# Shaping a nanobody against a family 2 glycosyl transferase

The target, a family 2 glycosyl transferase sequence from Hyphomicrobiales: MVTFLFFTRNDSAALAHSLVPLVHDAVEGHVSEVVVADSGSTDSTADLADAAGCRMVQLPETSLRDVVAGARADWIVVLEPGARLAEGWHNAVMDHVMRPESAAACFRPARKGGWFARIFRSVAARRGPLARGLVIARAQALANLSANARSGEDLIRGLALKVLDAEIEPAPKD

The starting nanobody: QVQLQESGGGLVQAGGSLRLSCAASGNVRAVVITGWYRQAPGKEREFVAAISSEGITDYADSVKGRFTISRDNAKNTVYLQMNSLKPEDTAVYYCASGFGSYWGQGTQVTVSS

This is the structural model for those sequences.
Amino acid sequence: MVTFLFFTRNDSAALAHSLVPLVHDAVEGHVSEVVVADSGSTDSTADLADAAGCRMVQLPETSLRDVVAGARADWIVVLEPGARLAEGWHNAVMDHVMRPESAAACFRPARKGGWFARIFRSVAARRGPLARGLVIARAQALANLSANARSGEDLIRGLALKVLDAEIEPAPKD
Amino acid sequence: QVQLQESGGGLVQAGGSLRLSCAASGNVRAVVITGWYRQAPGKEREFVAAISSEGITDYADSVKGRFTISRDNAKNTVYLQMNSLKPEDTAVYYCASGFGSYWGQGTQVTVSS
Repeated sequence: MVTFLFFTRNDSAALAHSLVPLVHDAVEGHVSEVVVADSGSTDSTADLADAAGCRMVQLPETSLRDVVAGARADWIVVLEPGARLAEGWHNAVMDHVMRPESAAACFRPARKGGWFARIFRSVAARRGPLARGLVIARAQALANLSANARSGEDLIRGLALKVLDAEIEPAPKD
Repeated sequence: QVQLQESGGGLVQAGGSLRLSCAASGNVRAVVITGWYRQAPGKEREFVAAISSEGITDYADSVKGRFTISRDNAKNTVYLQMNSLKPEDTAVYYCASGFGSYWGQGTQVTVSS
């Protein structure tokens, strides 16, 4: 089982887009919890997260270090609001976490068929560092965080990432 | 504090249609994501479809294009329109709220060949 972690600010619709497919993964016992680390949303983000059953924390009132330390699972999956994992992601993650000294990892972007998809896949590879998600041990995340860490980008900074055999649909660009 | 009640199950010939309902009562503000699941005799429960209060959906691959999930906010009811039914769709259909905090008792769907 894993802890999912989202960093949000005014992301109600995007968060809902990610949470809907995660519901059945949670029902099947693959999700220990969903944590929403919110940076002062003024839309319905907090209400949605609370009513869905997520654990809400407010940044910076709760430090990012404390959010990571408080995760229920030994492994954390960080997704951007709006991202979705393809079916079978939990097998790929479990295969990875069962190895001794497993490195941090990301998912493979979903391939769309056709000539245009191959071209735009090249451009999409320039998305931000969390676009392909992050799979990281809680202990490694804590060891990598600086005292001033405040964002999901701070969790992934400086890590070499293994690419798991599972696809992610990255969050749509705004 | 949430009660979920399924209805609309029954016997139908292959190729036919049924519409299932999941009515929520009690603290309905806590029902922001509703899912449909099904379990055939001797098989594991499987996911069918889910919908958020804002209308965002997800479907199992086995039902895409044949089933449509929808909601009526005024009635606190989620519907599953099942078209082009196959004998493989025969199961007890359950609705559930959120991460499985609340479950209905199920409604039987039987598709004859």

The site is largely helical, with a stretch from the target's S12 to V27 and a patch around L48, A51 and A52. Nearby lie its strand residue V34 and loop residues S44, G53, C54 and R84. Numbering is sequential along each chain, without an antibody scheme.

All structures and binding outcomes here are computed, not measured. The reference is the best design so far, and mutations are always in the binder.

## Candidate 1

Q: Do A to L at position 30 and E to Y at position 54 loosen the hold on the target?

A: No, the predicted hold becomes firmer. In CDR1, L30 rests against the target's A51, which alanine only grazed. In CDR2, Y54 keeps glutamate's hydrogen bond to the target's S12, adds one to S44, and lies against S12, A13 and A16. The added nonpolar contact may outweigh a lost salt bridge between binder D58 and target R84. Both mutations enter the reference.

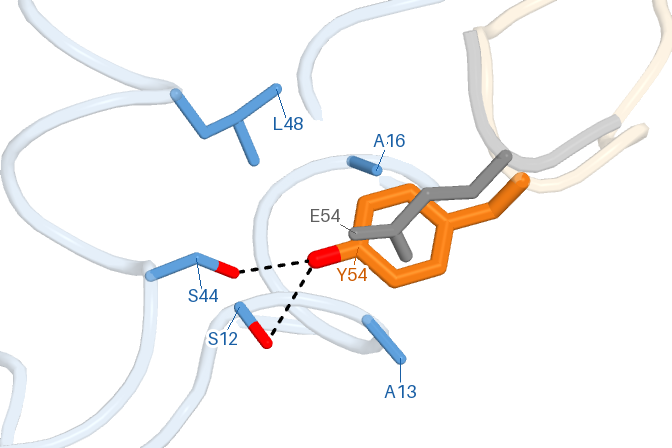
E to Y at position 54 (old side chain gray, new orange) beside target S12, A13, A16 and S44 (blue). Throughout, dashed lines are the polar contacts of just the one model drawn; the text counts only contacts that most of the models share.

## Candidate 2

Q: Do L to G at position 30 and Y to F at position 54 weaken binding?

A: Yes, in the prediction they do. Glycine all but loses the target's A51. Phenylalanine keeps the ring contacts and reaches the target's L48, but has no hydroxyl to bond with S12 or S44. Either loss could be responsible.

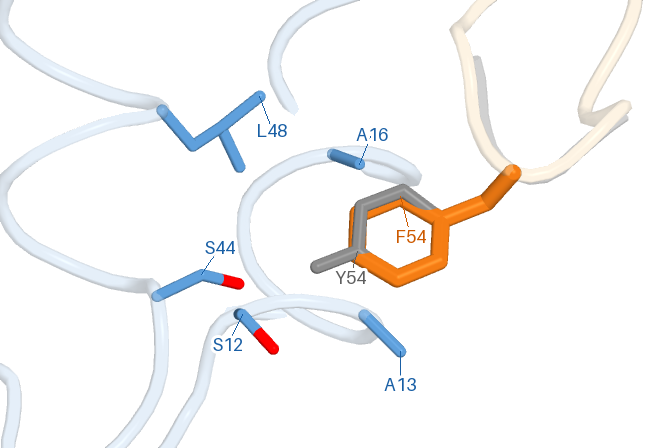
Y to F at position 54, near target S12 and S44.

## Candidate 3

Q: If the reference acquires I to L at position 33 and S to N at position 52, which way does binding move?

A: Most likely far downward, with no reliable complex predicted. In the reference, CDR1's I33 meets the target's hydrophobic L19, V20 and V23, while CDR2's S52 skims A16 and V20. Asparagine may be too large there, though the mutations are not separated.

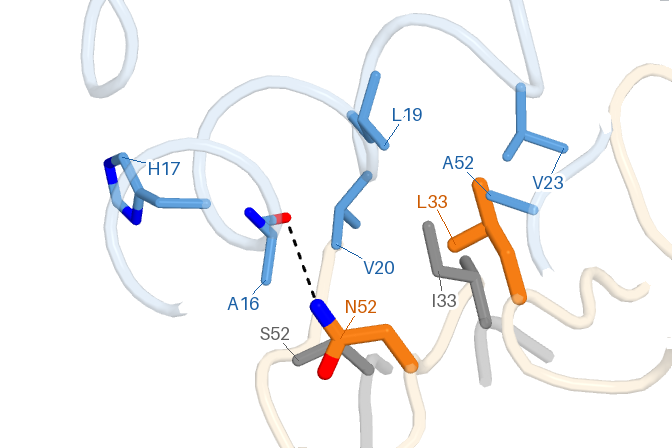
I to L at position 33 and S to N at position 52, with target A16, L19, V20 and V23.

## Candidate 4

Q: Should V to Y at position 32 with A to Q at position 50 be avoided?

A: Yes, predicted binding drops steeply and the binder cannot be placed with confidence. Its V32 normally nestles against the target's L48, A51 and A52, and its A50 brushes V20. Both replacements are larger and more polar, so crowding is plausible.

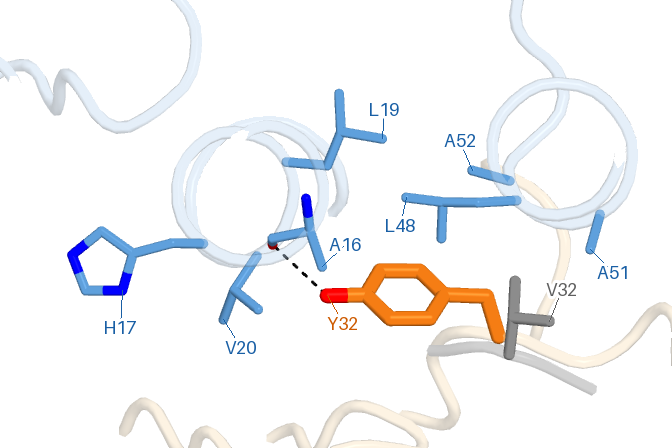
V to Y at position 32, with target L48, A51 and A52.

## Candidate 5

Q: Does R to L at position 29 with I to L at position 33 at least equal the reference?

A: Yes, it roughly matches it in predicted binding. Position 29 stays peripheral, and L33 trades the target's L19 for A52. CDR3's F99 gains a backbone hydrogen bond to that A52, while binder L30, V32 and Y54 lose ties to target A51, A52 and S44, respectively. Tolerance of leucine here casts suspicion on asparagine in candidate 3. The reference stays.

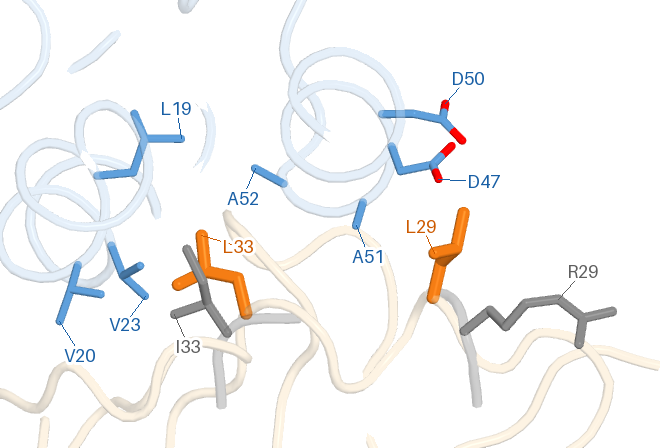
R to L at position 29 and I to L at position 33, with target L19, V20, V23 and A51.

## Candidate 6

Q: Is T to V at position 57 with F to L at position 99 an upgrade or a downgrade?

A: A predicted downgrade. Binder F99 fills a largely nonpolar pocket formed by the target's V23, A26, V34, A52, G53 and C54. Leucine loses C54 and touches A52 through a backbone hydrogen bond instead. Position 57 also loses its backbone hydrogen bond to target R84, so the blame may be shared.

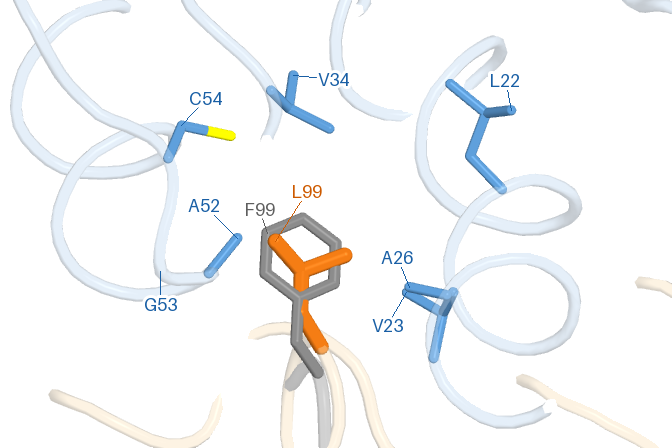
F to L at position 99, among target V23, A26, V34 and C54.

## Candidate 7

Q: Do I to S at position 56 and G to A at position 98 reduce the binder's grip?

A: No, the modelled grip tightens. CDR2's I56 lay against the target's A16, H17 and V20. Serine stays against H17 and hydrogen-bonds to both H17 and R84, suggesting that a small polar group suits this edge. Binder A98 makes only faint contact, but Y54 now reaches target L48, and F99 reaches L22. Both mutations join the reference, their shares unknown.

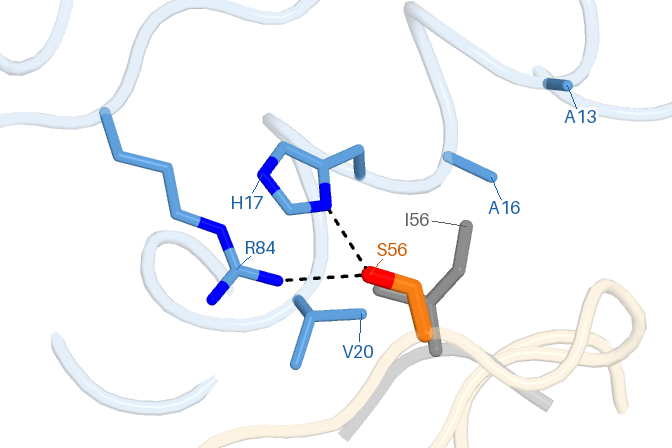
I to S at position 56, near target H17 and R84.

## Candidate 8

Q: Do I to Y at position 33 and G to F at position 100 weaken binding?

A: Yes, severely in the prediction, which yields no trustworthy arrangement. Aromatic rings replace an isoleucine fitted against the target's L19, V20 and V23 and a glycine just grazing V27. Either may lack room.

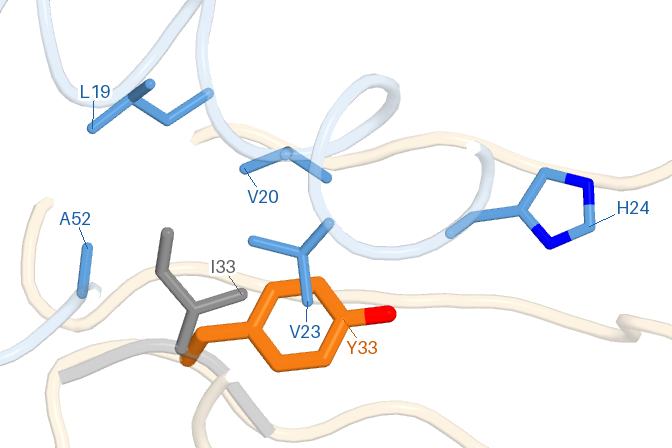
I to Y at position 33, with target L19, V20 and V23.

## Candidate 9

Q: Where would V to M at position 32 and F to Y at position 99 take binding?

A: Downward, the model suggests. Methionine trades the target's A52 for D47. Tyrosine retains only A52 and G53 of the pocket, perhaps because its hydroxyl is hard to bury. Binder L30, Y37 and Y54 also lose contacts, though I33 and D58 gain some.

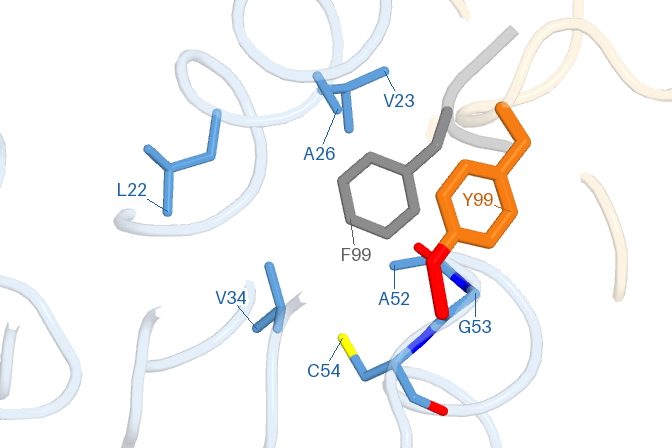
F to Y at position 99, with target L22, V23, A52 and G53.

## Candidate 10

Q: Should we avoid Y to N at position 54 with A to L at position 98?

A: Yes, expected binding falls sharply, and no dependable complex emerges. Asparagine removes the ring that spanned the target's S12, A13, A16 and L48, while leucine adds bulk near A51 and A52. Either could unseat the binder.

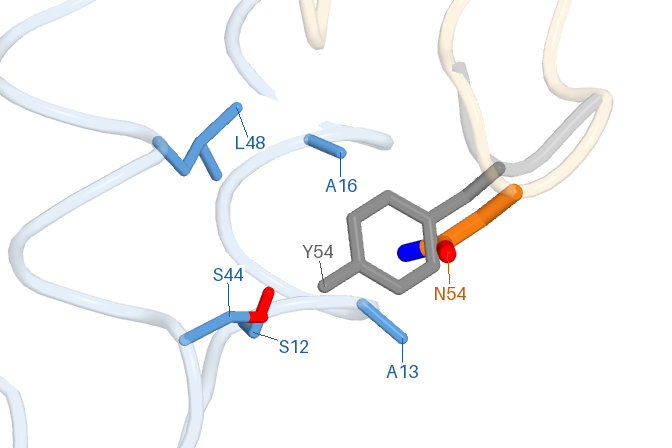
Y to N at position 54, with target S12, A13, A16 and L48.

## Candidate 11

Q: Does L to I at position 30 with F to L at position 99 clear the reference's bar?

A: No, it is predicted to fall far short. I30 still meets the target's A51, but L99 loses L22, V34 and C54. An underfilled pocket seems the likelier cause.

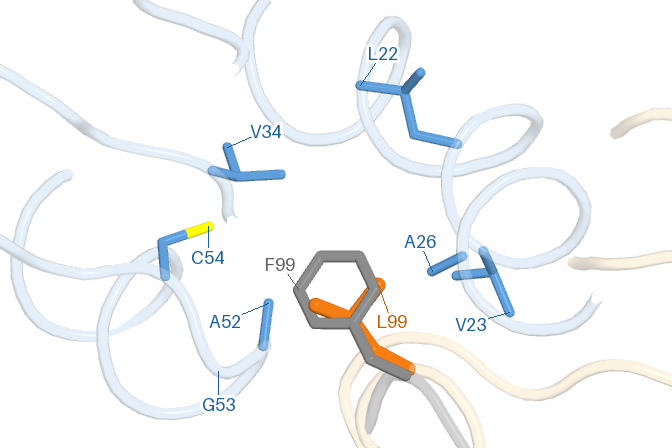
F to L at position 99, with target L22, V34 and C54.

## Candidate 12

Q: Is S to T at position 52 with F to L at position 99 a step up or down?

A: A long step down in the prediction, with the binder's placement left uncertain. Earlier L99 designs still docked, so threonine's extra methyl may add crowding near the target's A16 and V20.

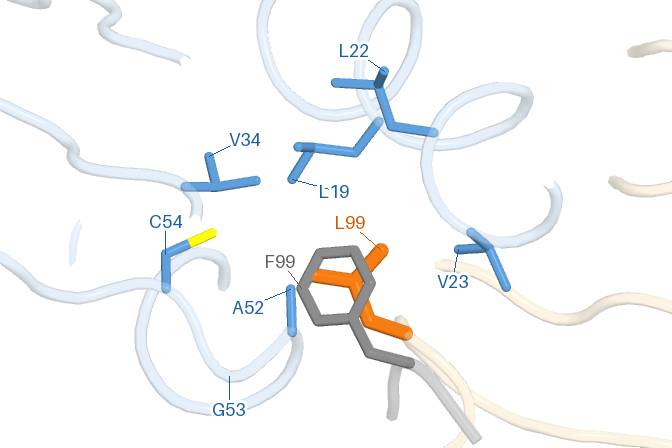
F to L at position 99, with target L22, V23 and V34.

## Candidate 13

Q: Do I to D at position 33 and F to M at position 99 loosen the hold?

A: Yes, the computed hold is greatly reduced, and no convincing complex forms. Aspartate would bring a charge against the target's L19, V20 and V23, which is usually costly. Methionine also removes the ring from the neighbouring pocket.

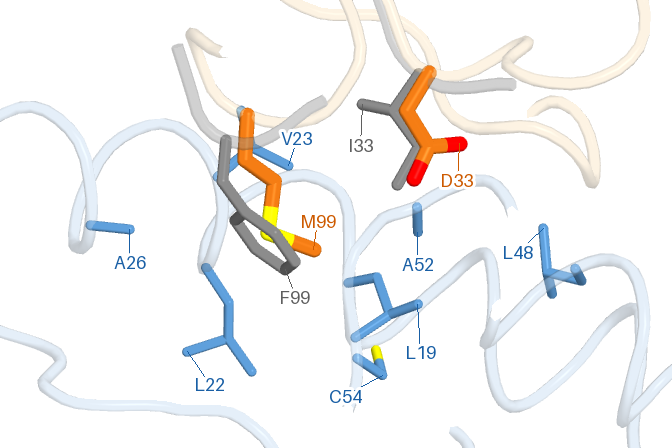
I to D at position 33 and F to M at position 99, laid onto the earlier design's pose, with target L19, L22 and V23.

## Candidate 14

Q: Do V to L at position 32 and G to L at position 100 weaken binding?

A: Yes, predicted binding is much weaker. L32 keeps the target's L48 but loses A51 and A52, and L100 finds no lasting partner. Despite gains elsewhere, binder I33 loses target V23, Y54 loses L48, and S56 loses its bond to R84. The extra bulk may shift the whole interface.

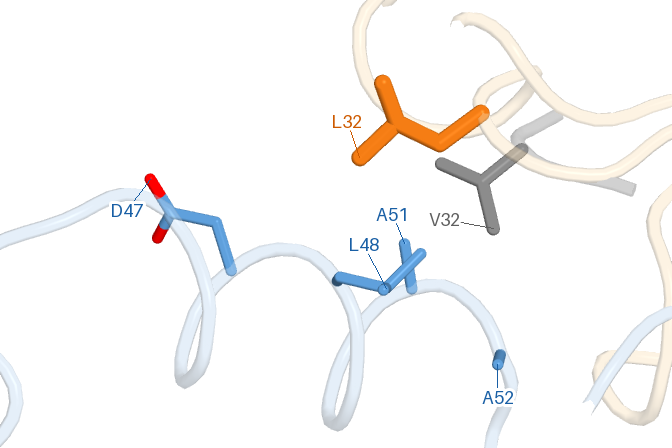
V to L at position 32, with target L48, A51 and A52.

## Candidate 15

Q: With L to F at position 30 and F to L at position 99, which way does binding go?

A: Downward, most likely. F30 touches the target's A51 as leucine did, while L99 retains only V23, A26 and G53. The new ring apparently cannot make up for the one removed.

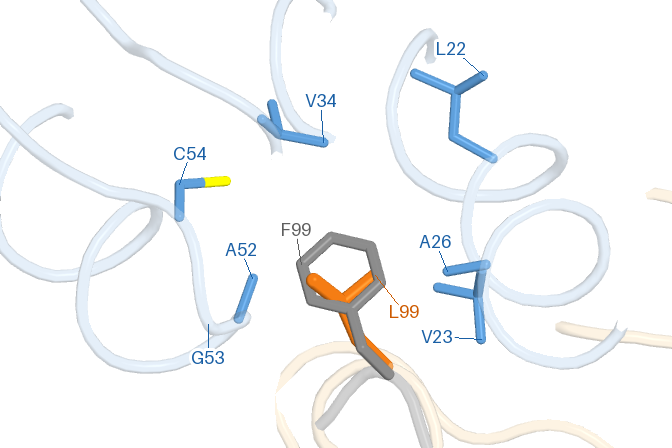
F to L at position 99, with target V23, A26 and G53.

## Candidate 16

Q: Should S to M at position 52 with Y to V at position 54 be avoided?

A: Yes, modelled binding plunges and no credible fit is found. Valine lacks tyrosine's reach and its hydrogen bond to the target's S12. Methionine, like the other replacements for binder S52, may crowd the helix.

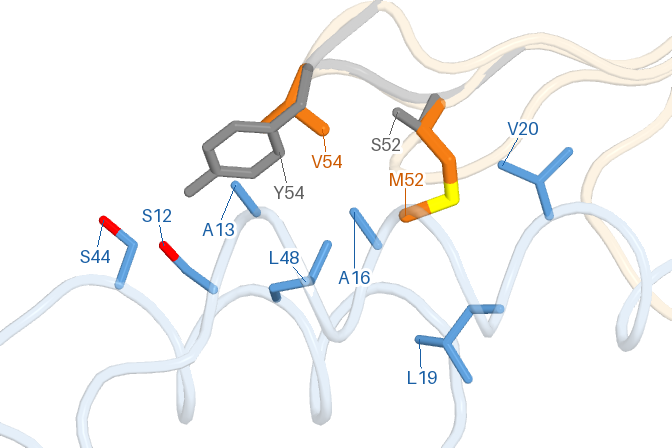
S to M at position 52 and Y to V at position 54, laid onto the earlier design's pose, with target S12, A16 and V20.

## Candidate 17

Q: Is I to L at position 33 with F to L at position 99 at least as good as the reference?

A: No, it falls far short in the prediction. L33 keeps isoleucine's partners and adds the target's A52. L99 gains a backbone bond to A52 but loses L22, G53 and C54. Binder L30, S56 and T57 also lose contacts with target A51, H17 and R84, respectively, suggesting wider slippage.

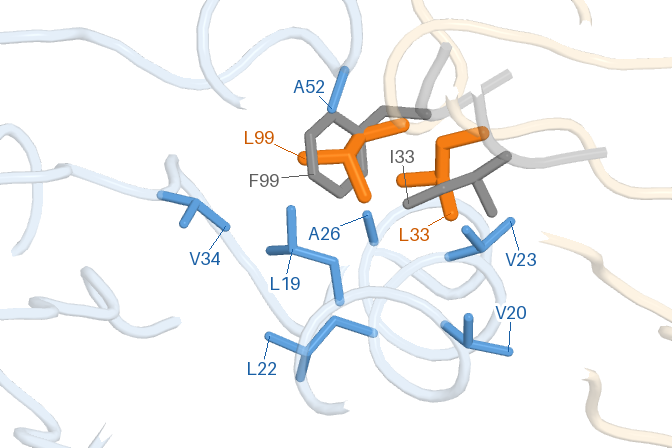
I to L at position 33 and F to L at position 99, with target L19, L22, V23 and A52.

## What the target wants

The best design is candidate 7, carrying L30, Y54, S56 and A98. Its modelled interface is confident, and its predicted binding far exceeds the starting nanobody's.

Its sequence: QVQLQESGGGLVQAGGSLRLSCAASGNVRLVVITGWYRQAPGKEREFVAAISSYGSTDYADSVKGRFTISRDNAKNTVYLQMNSLKPEDTAVYYCASAFGSYWGQGTQVTVSS

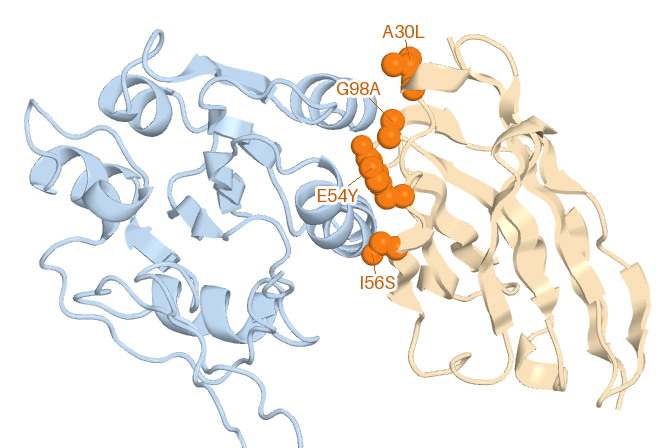
The final complex, with the target pale blue, the binder pale orange and the changed side chains as orange spheres.

The predictions favor a hydrophobic centre: binder F99 in the pocket around target L22, V23, V34 and C54, I33 (or possibly leucine) against L19, V20 and V23, compact V32 against L48, A51 and A52, and L30 on A51. Framework residues Y37, F47 and W103 cover the target's H24 and V27.

At the edge, they favor hydrogen bonding: binder Y54, whose ring also lies along the helix, to target S12, small S56 to H17 and R84, and the T57 backbone to R84.

They disfavor replacing binder F99 or Y54, enlarging positions 32, 50, 52 or 100, going beyond alanine at 98, and putting a charge or ring at 33. Every mutation came with a partner, so these single-position preferences remain inferences.